The target is the hydrogenase maturation factor HypA from Humisphaera borealis.

Target sequence: MHELSIAQSLVELMEDELIASRSPDAASHAVFYVGRVVIKVGALSGVVPEALASAFPVAISRSSIRGATLTIEEIPVTVFCPTCDARHELSSPQRLRCPVCDTPTPDVVGGRELELVSIEVLDDNDSDSPTPHP

Starting minibinder sequence: MSELERAFKLAYEAMKKMVDEDDEEFQKYIKKVEKILKKLEEKGPDDYSDEEEEEFEDEMVEIHEEFLELFYERRRN

Backbone model:
Amino acid sequence: MHELSIAQSLVELMEDELIASRSPDAASHAVFYVGRVVIKVGALSGVVPEALASAFPVAISRSSIRGATLTIEEIPVTVFCPTCDARHELSSPQRLRCPVCDTPTPDVVGGRELELVSIEVLDDNDSDSPTPHP
Amino acid sequence: MSELERAFKLAYEAMKKMVDEDDEEFQKYIKKVEKILKKLEEKGPDDYSDEEEEEFEDEMVEIHEEFLELFYERRRN
């Protein structure tokens, strides 16, 4: 898996999203910056979070979103157990069994994510604020 | 600190967390990034031309790609 290539593809996606989401109000010459970017990475996604985190700053360094910060939400494997009629998180994705009743649980309902969740966009008025804002 | 220096410092810190300090092959790449960071720190954020920044970015990309190739080689075994 080439996390630098994934990071570069995410940068392209984000740049395209920012262009597509431009409103008529934003066309009035406001300058904006990207702040926090949130990505979900599931345990079964094939992406190693620490490798992606190391690649992201390199990928954005000459992009239109330079200065953005990355937050990775790691998503555990979740299965549906028909015996329990419930969803359970697994601590080990190598064993797809219910942690309560040990029934085989091949029905994976979470943990495969690789998704852009949000992009924080700041304009000049926000950047002129005298103190950091949460 | 320049935006470039800040980005490379974040990548550097993430790379250090990924590897064993005792692994000399990984430490070769870590030290290459340290040299880039030292050069950026010494000159300050506004002392680099666009061409110089591009050279630093190209070097960093190459180092990082080789680092990740080694990282994944070790995980396969």

All structures and effects on binding described here are a model's predictions, and none has been measured.

What happens when the starting binder receives the mutations F8T/A14G/Y72F?

Result: Predicted binding is greatly reduced. Originally, the binder's Phe8 and Ala14, in helix 1, lie near the target's Ser61 and Ser54, while its Tyr72, in helix 3, hydrogen-bonds to the target's Glu3. Phenylalanine lacks the hydroxyl for that bond, and glycine tends to loosen a helix. The variant cannot be placed reliably on the target, so these are only possible causes.

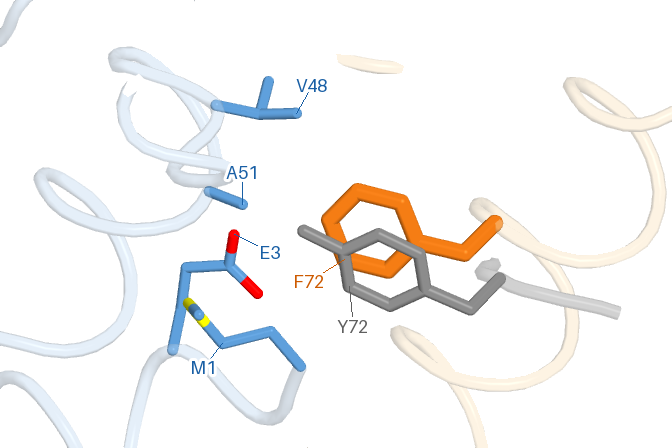
Y72F beside the target's Met1, Glu3, Val48 and Ala51, with the old side chain gray, the new one orange and target residues blue. The close-ups each come from a single predicted structure, whose polar contacts are dashed; the text goes by what most predictions agree on, which may be fewer bonds.

How does the starting design respond to R6L/L10Y/E57L?

Result: Predicted binding is essentially unchanged. The binder gives up Arg6's hydrogen bond to the backbone of the target's Gly67 and Glu57's salt bridge to the target's Arg62. However, Leu57 rests against the target's Ser61 and Arg62, and Tyr10 still covers its Pro57. New salt bridges, from the binder's Glu3 and Asp58 to the target's Arg66 and Arg62 respectively, may offset the losses.

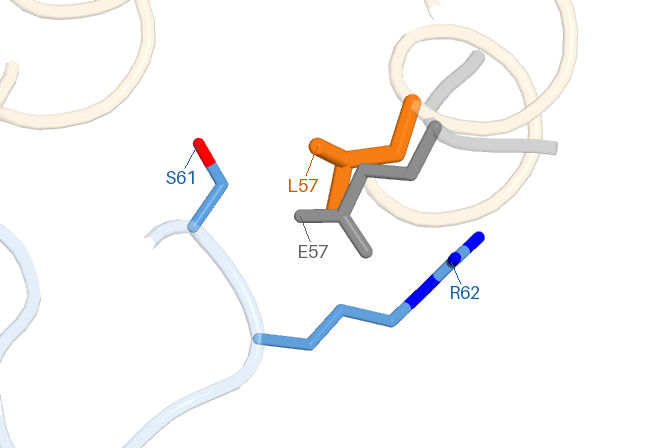
E57L with the target's Ser61 and Arg62.

What about A14N/M15Y/H64K?

Result: This variant has much reduced predicted binding and no dependable position on the target. All three original binder residues lie by the target's Ser54, and His64 hydrogen-bonds to both its side chain and its backbone. A flexible lysine may not reproduce that geometry, though either helix 1 mutation could also be responsible.

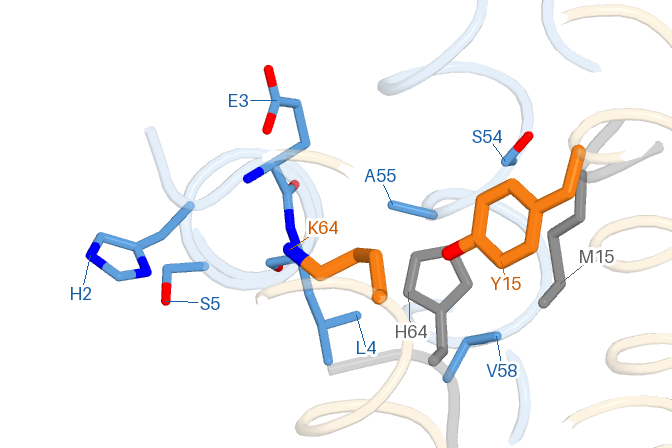
H64K and M15Y with nearby target residues, including Leu4, Ser54, Ala55 and Val58.

Does L10I alone make a difference?

Result: It leaves predicted binding about the same. Isoleucine lies against the target's Pro57 as leucine did, suggesting that the proline ring accepts either hydrophobic shape. Added contacts from the binder's His64 and Leu68 to the target's Val58 and Met1 bring no clear benefit.

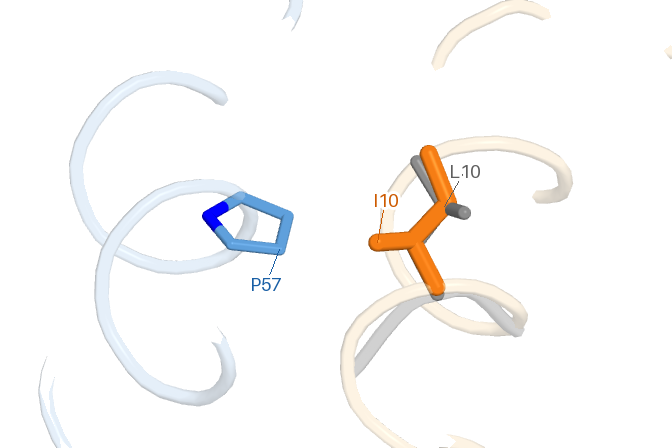
L10I with the target's Pro57.

What does M15L do in helix 1?

Result: Predicted binding is reduced. The binder's Met15 only grazes the target's Ser54, whereas leucine makes fuller contact with it. The contacts do not explain the decline, and a closer touch evidently need not be a better one.

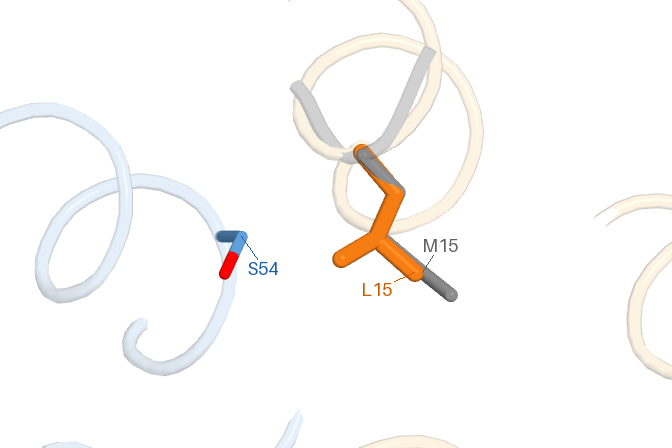
M15L with the target's Ser54.

How does R6I/A14G/M60L fare?

Result: Predicted binding is sharply reduced. The binder's Ile6 loses arginine's hydrogen bond to the target's Gly67, Gly14 retains little of alanine's contact with the target's Ser54, and Leu60 meets the target's Val58 as methionine did. Since an earlier variant tolerated losing Arg6, and both variants with A14G do badly, glycine is a reasonable but unproven suspect.

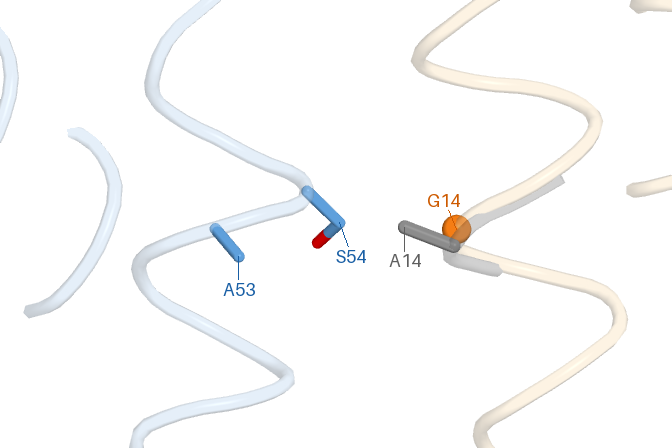
A14G with the target's Ala53 and Ser54.

What follows from Y72H in helix 3?

Result: Predicted binding is improved, and this variant replaces the starting design as the incumbent. Histidine keeps tyrosine's hydrogen bond to the target's Glu3 and its contact with the target's Val48. The smaller ring may let the helix settle more closely, since the binder's Phe71 now also reaches the target's Glu50 and Ala51, and its His64 reaches the target's Val58.

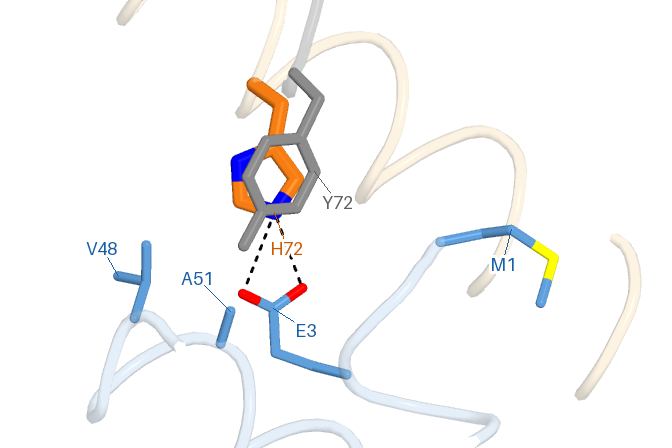
Y72H with the target's Met1, Glu3, Val48 and Ala51.

With His72 in place, what is the effect of F71I next door?

Result: This single mutation greatly reduces predicted binding. The binder's Phe71 spreads across the target's Val48, Glu50 and Ala51, but isoleucine keeps no consistent hold on them. The binder's His72 also loses touch with Val48. Hydrophobicity alone seems insufficient here, probably because the patch needs the reach and breadth of the ring.

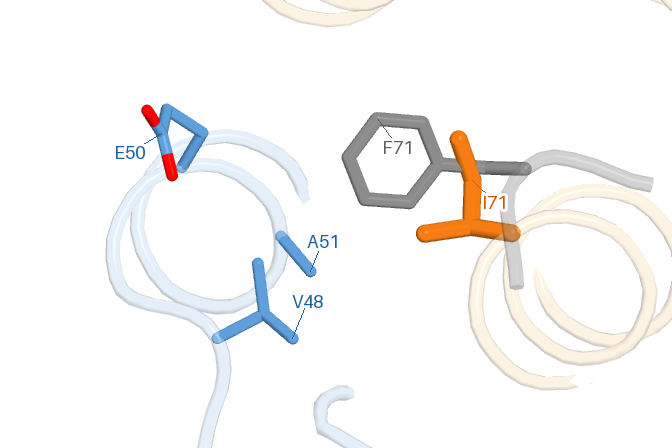
F71I with the target's Val48, Glu50 and Ala51.

How does M18Y/E57N/V61M compare with the incumbent?

Result: It shows strongly reduced predicted binding. The binder's Tyr18 keeps methionine's contact with the target's Glu50 but not with Ala51. Asn57 still hydrogen-bonds to the target's Ser61, but loses glutamate's salt bridge and backbone hydrogen bond to Arg62. Met61 touches the target's Val58 as well as its Leu4. The larger side chains could fit poorly, or asparagine could be too short; the variant does not separate these possibilities.

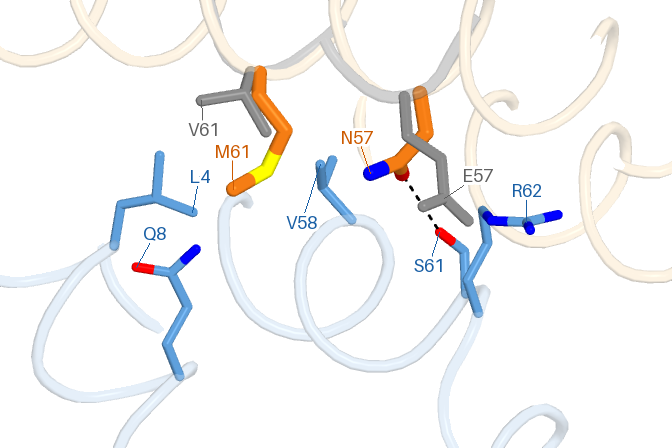
E57N and V61M with the target's Leu4, Gln8, Val58, Ser61 and Arg62.

Does E65N change anything?

Result: Predicted binding is effectively unchanged. The binder's Glu65 leans against the target's Met1 and Leu4, while the shorter asparagine only brushes the target's His2 and Leu4. Neither the charge nor the closer contact appears to contribute much.

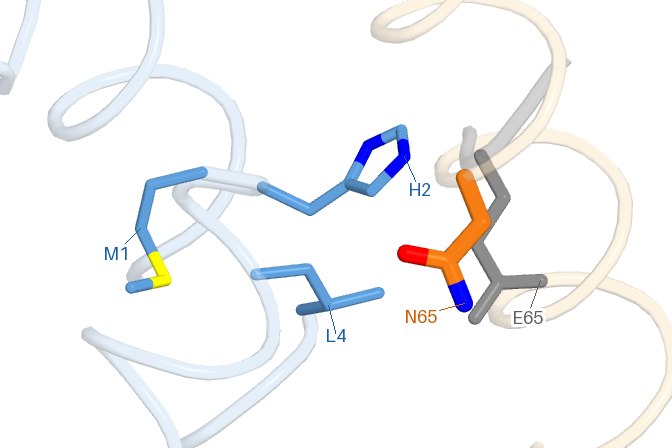
E65N with the target's Met1, His2 and Leu4.

What comes of L4A/M60E/R75K?

Result: Predicted binding is reduced by a wide margin. The binder's residue 4 remains marginal beside the target's Ser61, Lys75 has less contact than arginine with the target's Val48, and Phe71 slips off the target's Ala51. Glu60 still meets the target's Val58, but puts a charge against a hydrophobic side chain. That mismatch is a plausible cost, although it is not tested alone.

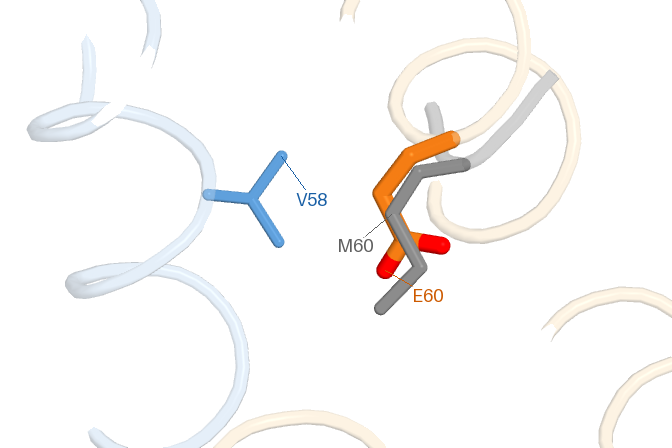
M60E with the target's Val58.

How does L10I behave now that the binder carries His72?

Result: Once again, predicted binding is about unchanged. Both side chains contact the target's Pro57, and no other contacts shift. The incumbent keeps Leu10.

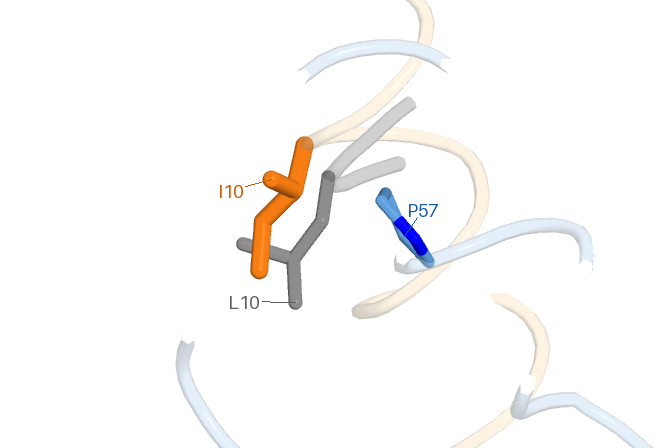
L10I with the target's Pro57.

What is the effect of A14L/M18L/E57Q?

Result: The combination improves predicted binding and becomes the incumbent. The binder's Leu14 extends alanine's contact with the target's Ser54 to Ala53, and Leu18 takes over methionine's place against the target's Glu50 and Ala51. Gln57 hydrogen-bonds to the target's Ser61 and the backbone of its Val58, while the binder's Glu53 supplies the salt bridge to the target's Arg62.

The binder's residues 71, 72 and 75 lose some contact around the target's Val48 and Glu50. Fuller coverage by Leu14 may help outweigh this, consistent with the poor showing of variants with glycine or asparagine there, but the credit belongs to the set.

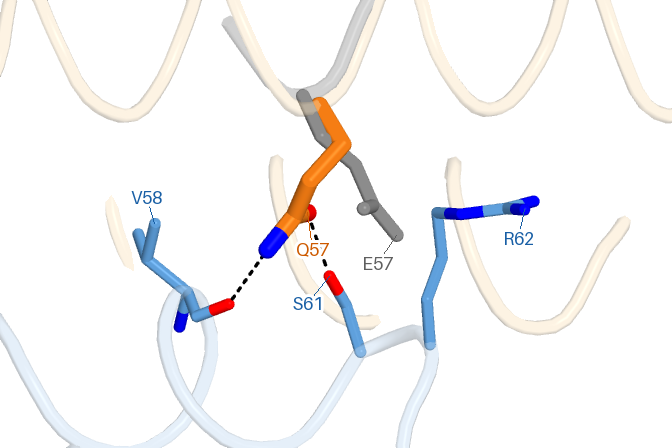
E57Q with the target's Val58, Ser61 and Arg62.

What does M15F do to this incumbent?

Result: Predicted binding is reduced. Phenylalanine, like methionine, only skims the target's Ser54, so the contacts offer no explanation. Every replacement of the binder's Met15 has accompanied a decline, perhaps because its flexible chain fits the surroundings more easily.

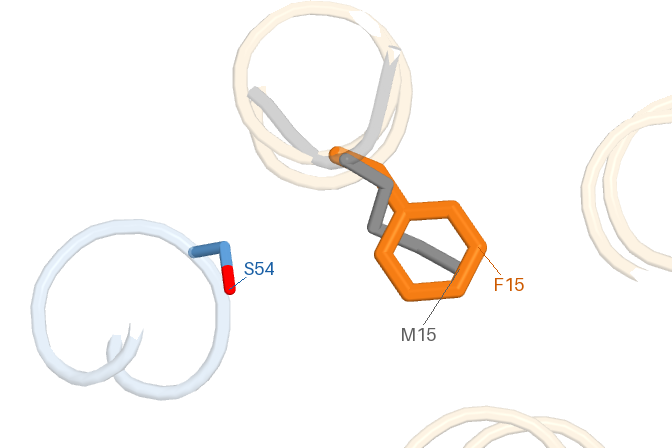
M15F with the target's Ser54.

How does the binder fare with E3D/A7N/Q57F?

Result: Predicted binding is improved, and all three mutations pass into the new incumbent. The binder's Glu3 hardly reached the target, whereas Asp3 forms a salt bridge with the target's Arg66. Asn7 keeps alanine's contact with the target's Pro57, adds Ile60 and Ser61, and hydrogen-bonds to the backbone of Arg66. The binder's Phe8 and Ala11 also settle against the target's Ser61 and Pro57, respectively.

Phe57 gives up glutamine's hydrogen bonds but stays against the target's Arg62, a favorable neighbor for an aromatic ring. Firmer anchoring of helix 1 may account for the gain, though no mutation is isolated.

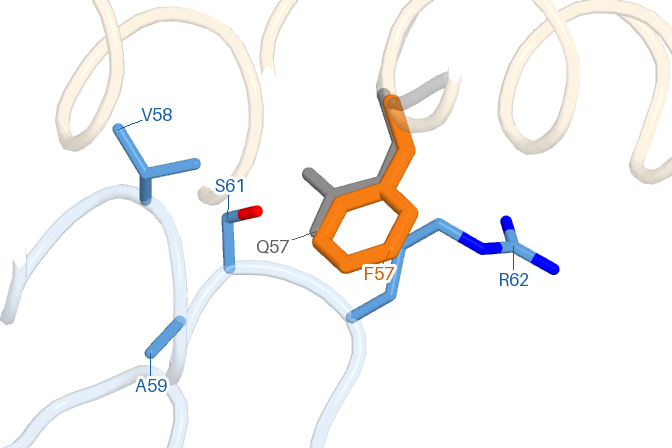
Q57F with the target's Val58, Ala59, Ser61 and Arg62.

Does D50T, in helix 3, matter?

Result: There is no appreciable change in predicted binding. Both aspartate and threonine sit at the fringe of the target's Arg62. The binder's Glu53 loses its salt bridge to that arginine while Glu54 gains contact with it, suggesting that this particular bridge is dispensable.

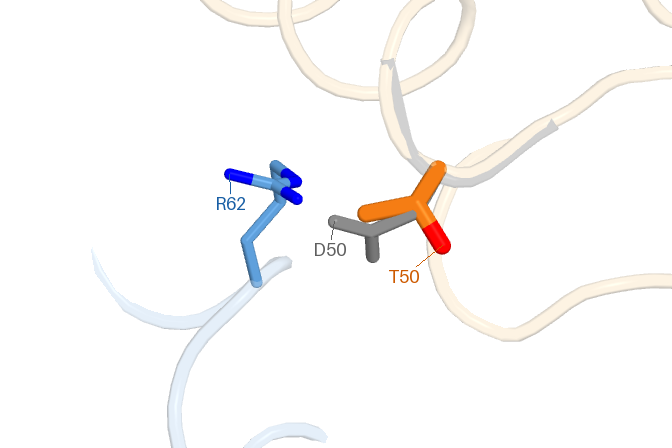
D50T with the target's Arg62.

What happens with L4G/L10I/A11G?

Result: Together they reduce predicted binding. The binder's Ile10 preserves contact with the target's Pro57, but Gly4 and Gly11 largely give up their predecessors' contacts with the target's Ser61 and Pro57. The binder's Asn7 also leaves Ser61. Two glycines may both thin the interface and make helix 1 less stable.

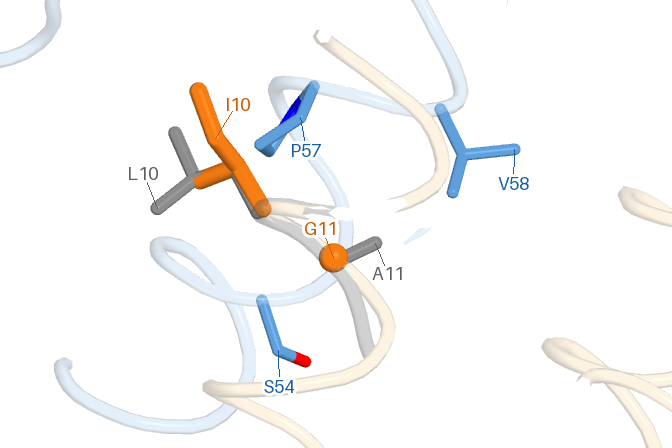
A11G and L10I with the target's Ser54, Pro57 and Val58.

And what does A11G do by itself?

Result: Predicted binding is roughly unchanged. Glycine again has only faint contact with the target's Ser54 and Pro57, and the binder's His64 loses its hydrogen bond to the Ser54 backbone and its contact with the target's Val58. Because L10I was also neutral in earlier designs, the preceding decline probably comes from L4G or from the combination.

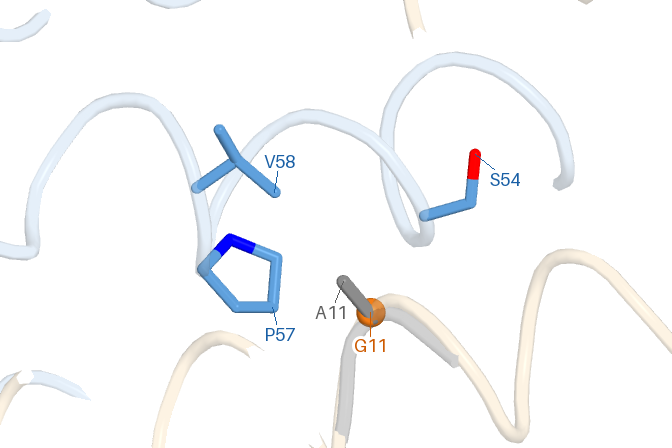
A11G with the target's Ser54, Pro57 and Val58.

The best design overall is the remaining incumbent, which differs from the start by E3D/A7N/A14L/M18L/E57F/Y72H. Its predicted binding is greatly improved, and its interface is modelled with confidence.

Final sequence: MSDLERNFKLAYELMKKLVDEDDEEFQKYIKKVEKILKKLEEKGPDDYSDEEEEEFFDEMVEIHEEFLELFHERRRN

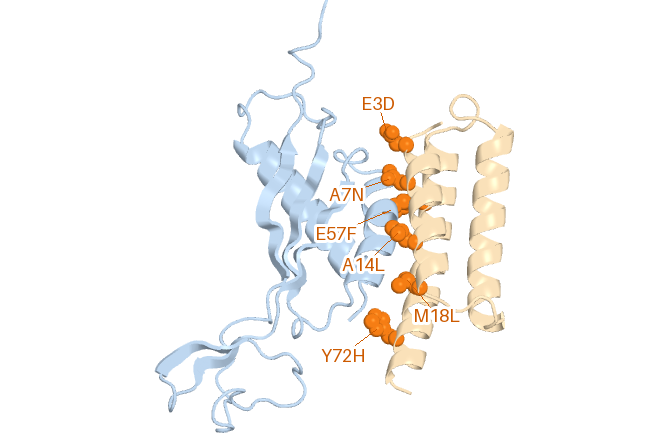
The final complex, with the target pale blue, the binder pale orange and side chains that differ from the start as orange spheres.

What, then, does HypA want from a binder? The predictions favor helices 1 and 3 lying along the target's surface from Glu50 to Ser61, with anchors at both ends. At one end, the best-supported choices are the binder's Phe71, a broad ring over the target's Val48, and His72, a compact hydrogen-bonding partner for the target's Glu3. At the other, the favored set has Asp3 and Asn7 engaging the target's Arg66, and Phe57 against its Arg62.

In between, the predictions favor hydrophobic binder residues at 10, 14, 18, 60 and 61, with His64 hydrogen-bonding to the target's Ser54. Position 10 accepts leucine or isoleucine, and positions 11, 50 and 65 each tolerate the smaller or uncharged residue tried.

The clearest things to avoid are isoleucine at binder position 71 and replacing Met15 with leucine or phenylalanine. On weaker evidence, from combined mutations, the predictions also disfavor glycine at 4, glycine or asparagine at 14, glutamate at 60 and lysine at 64.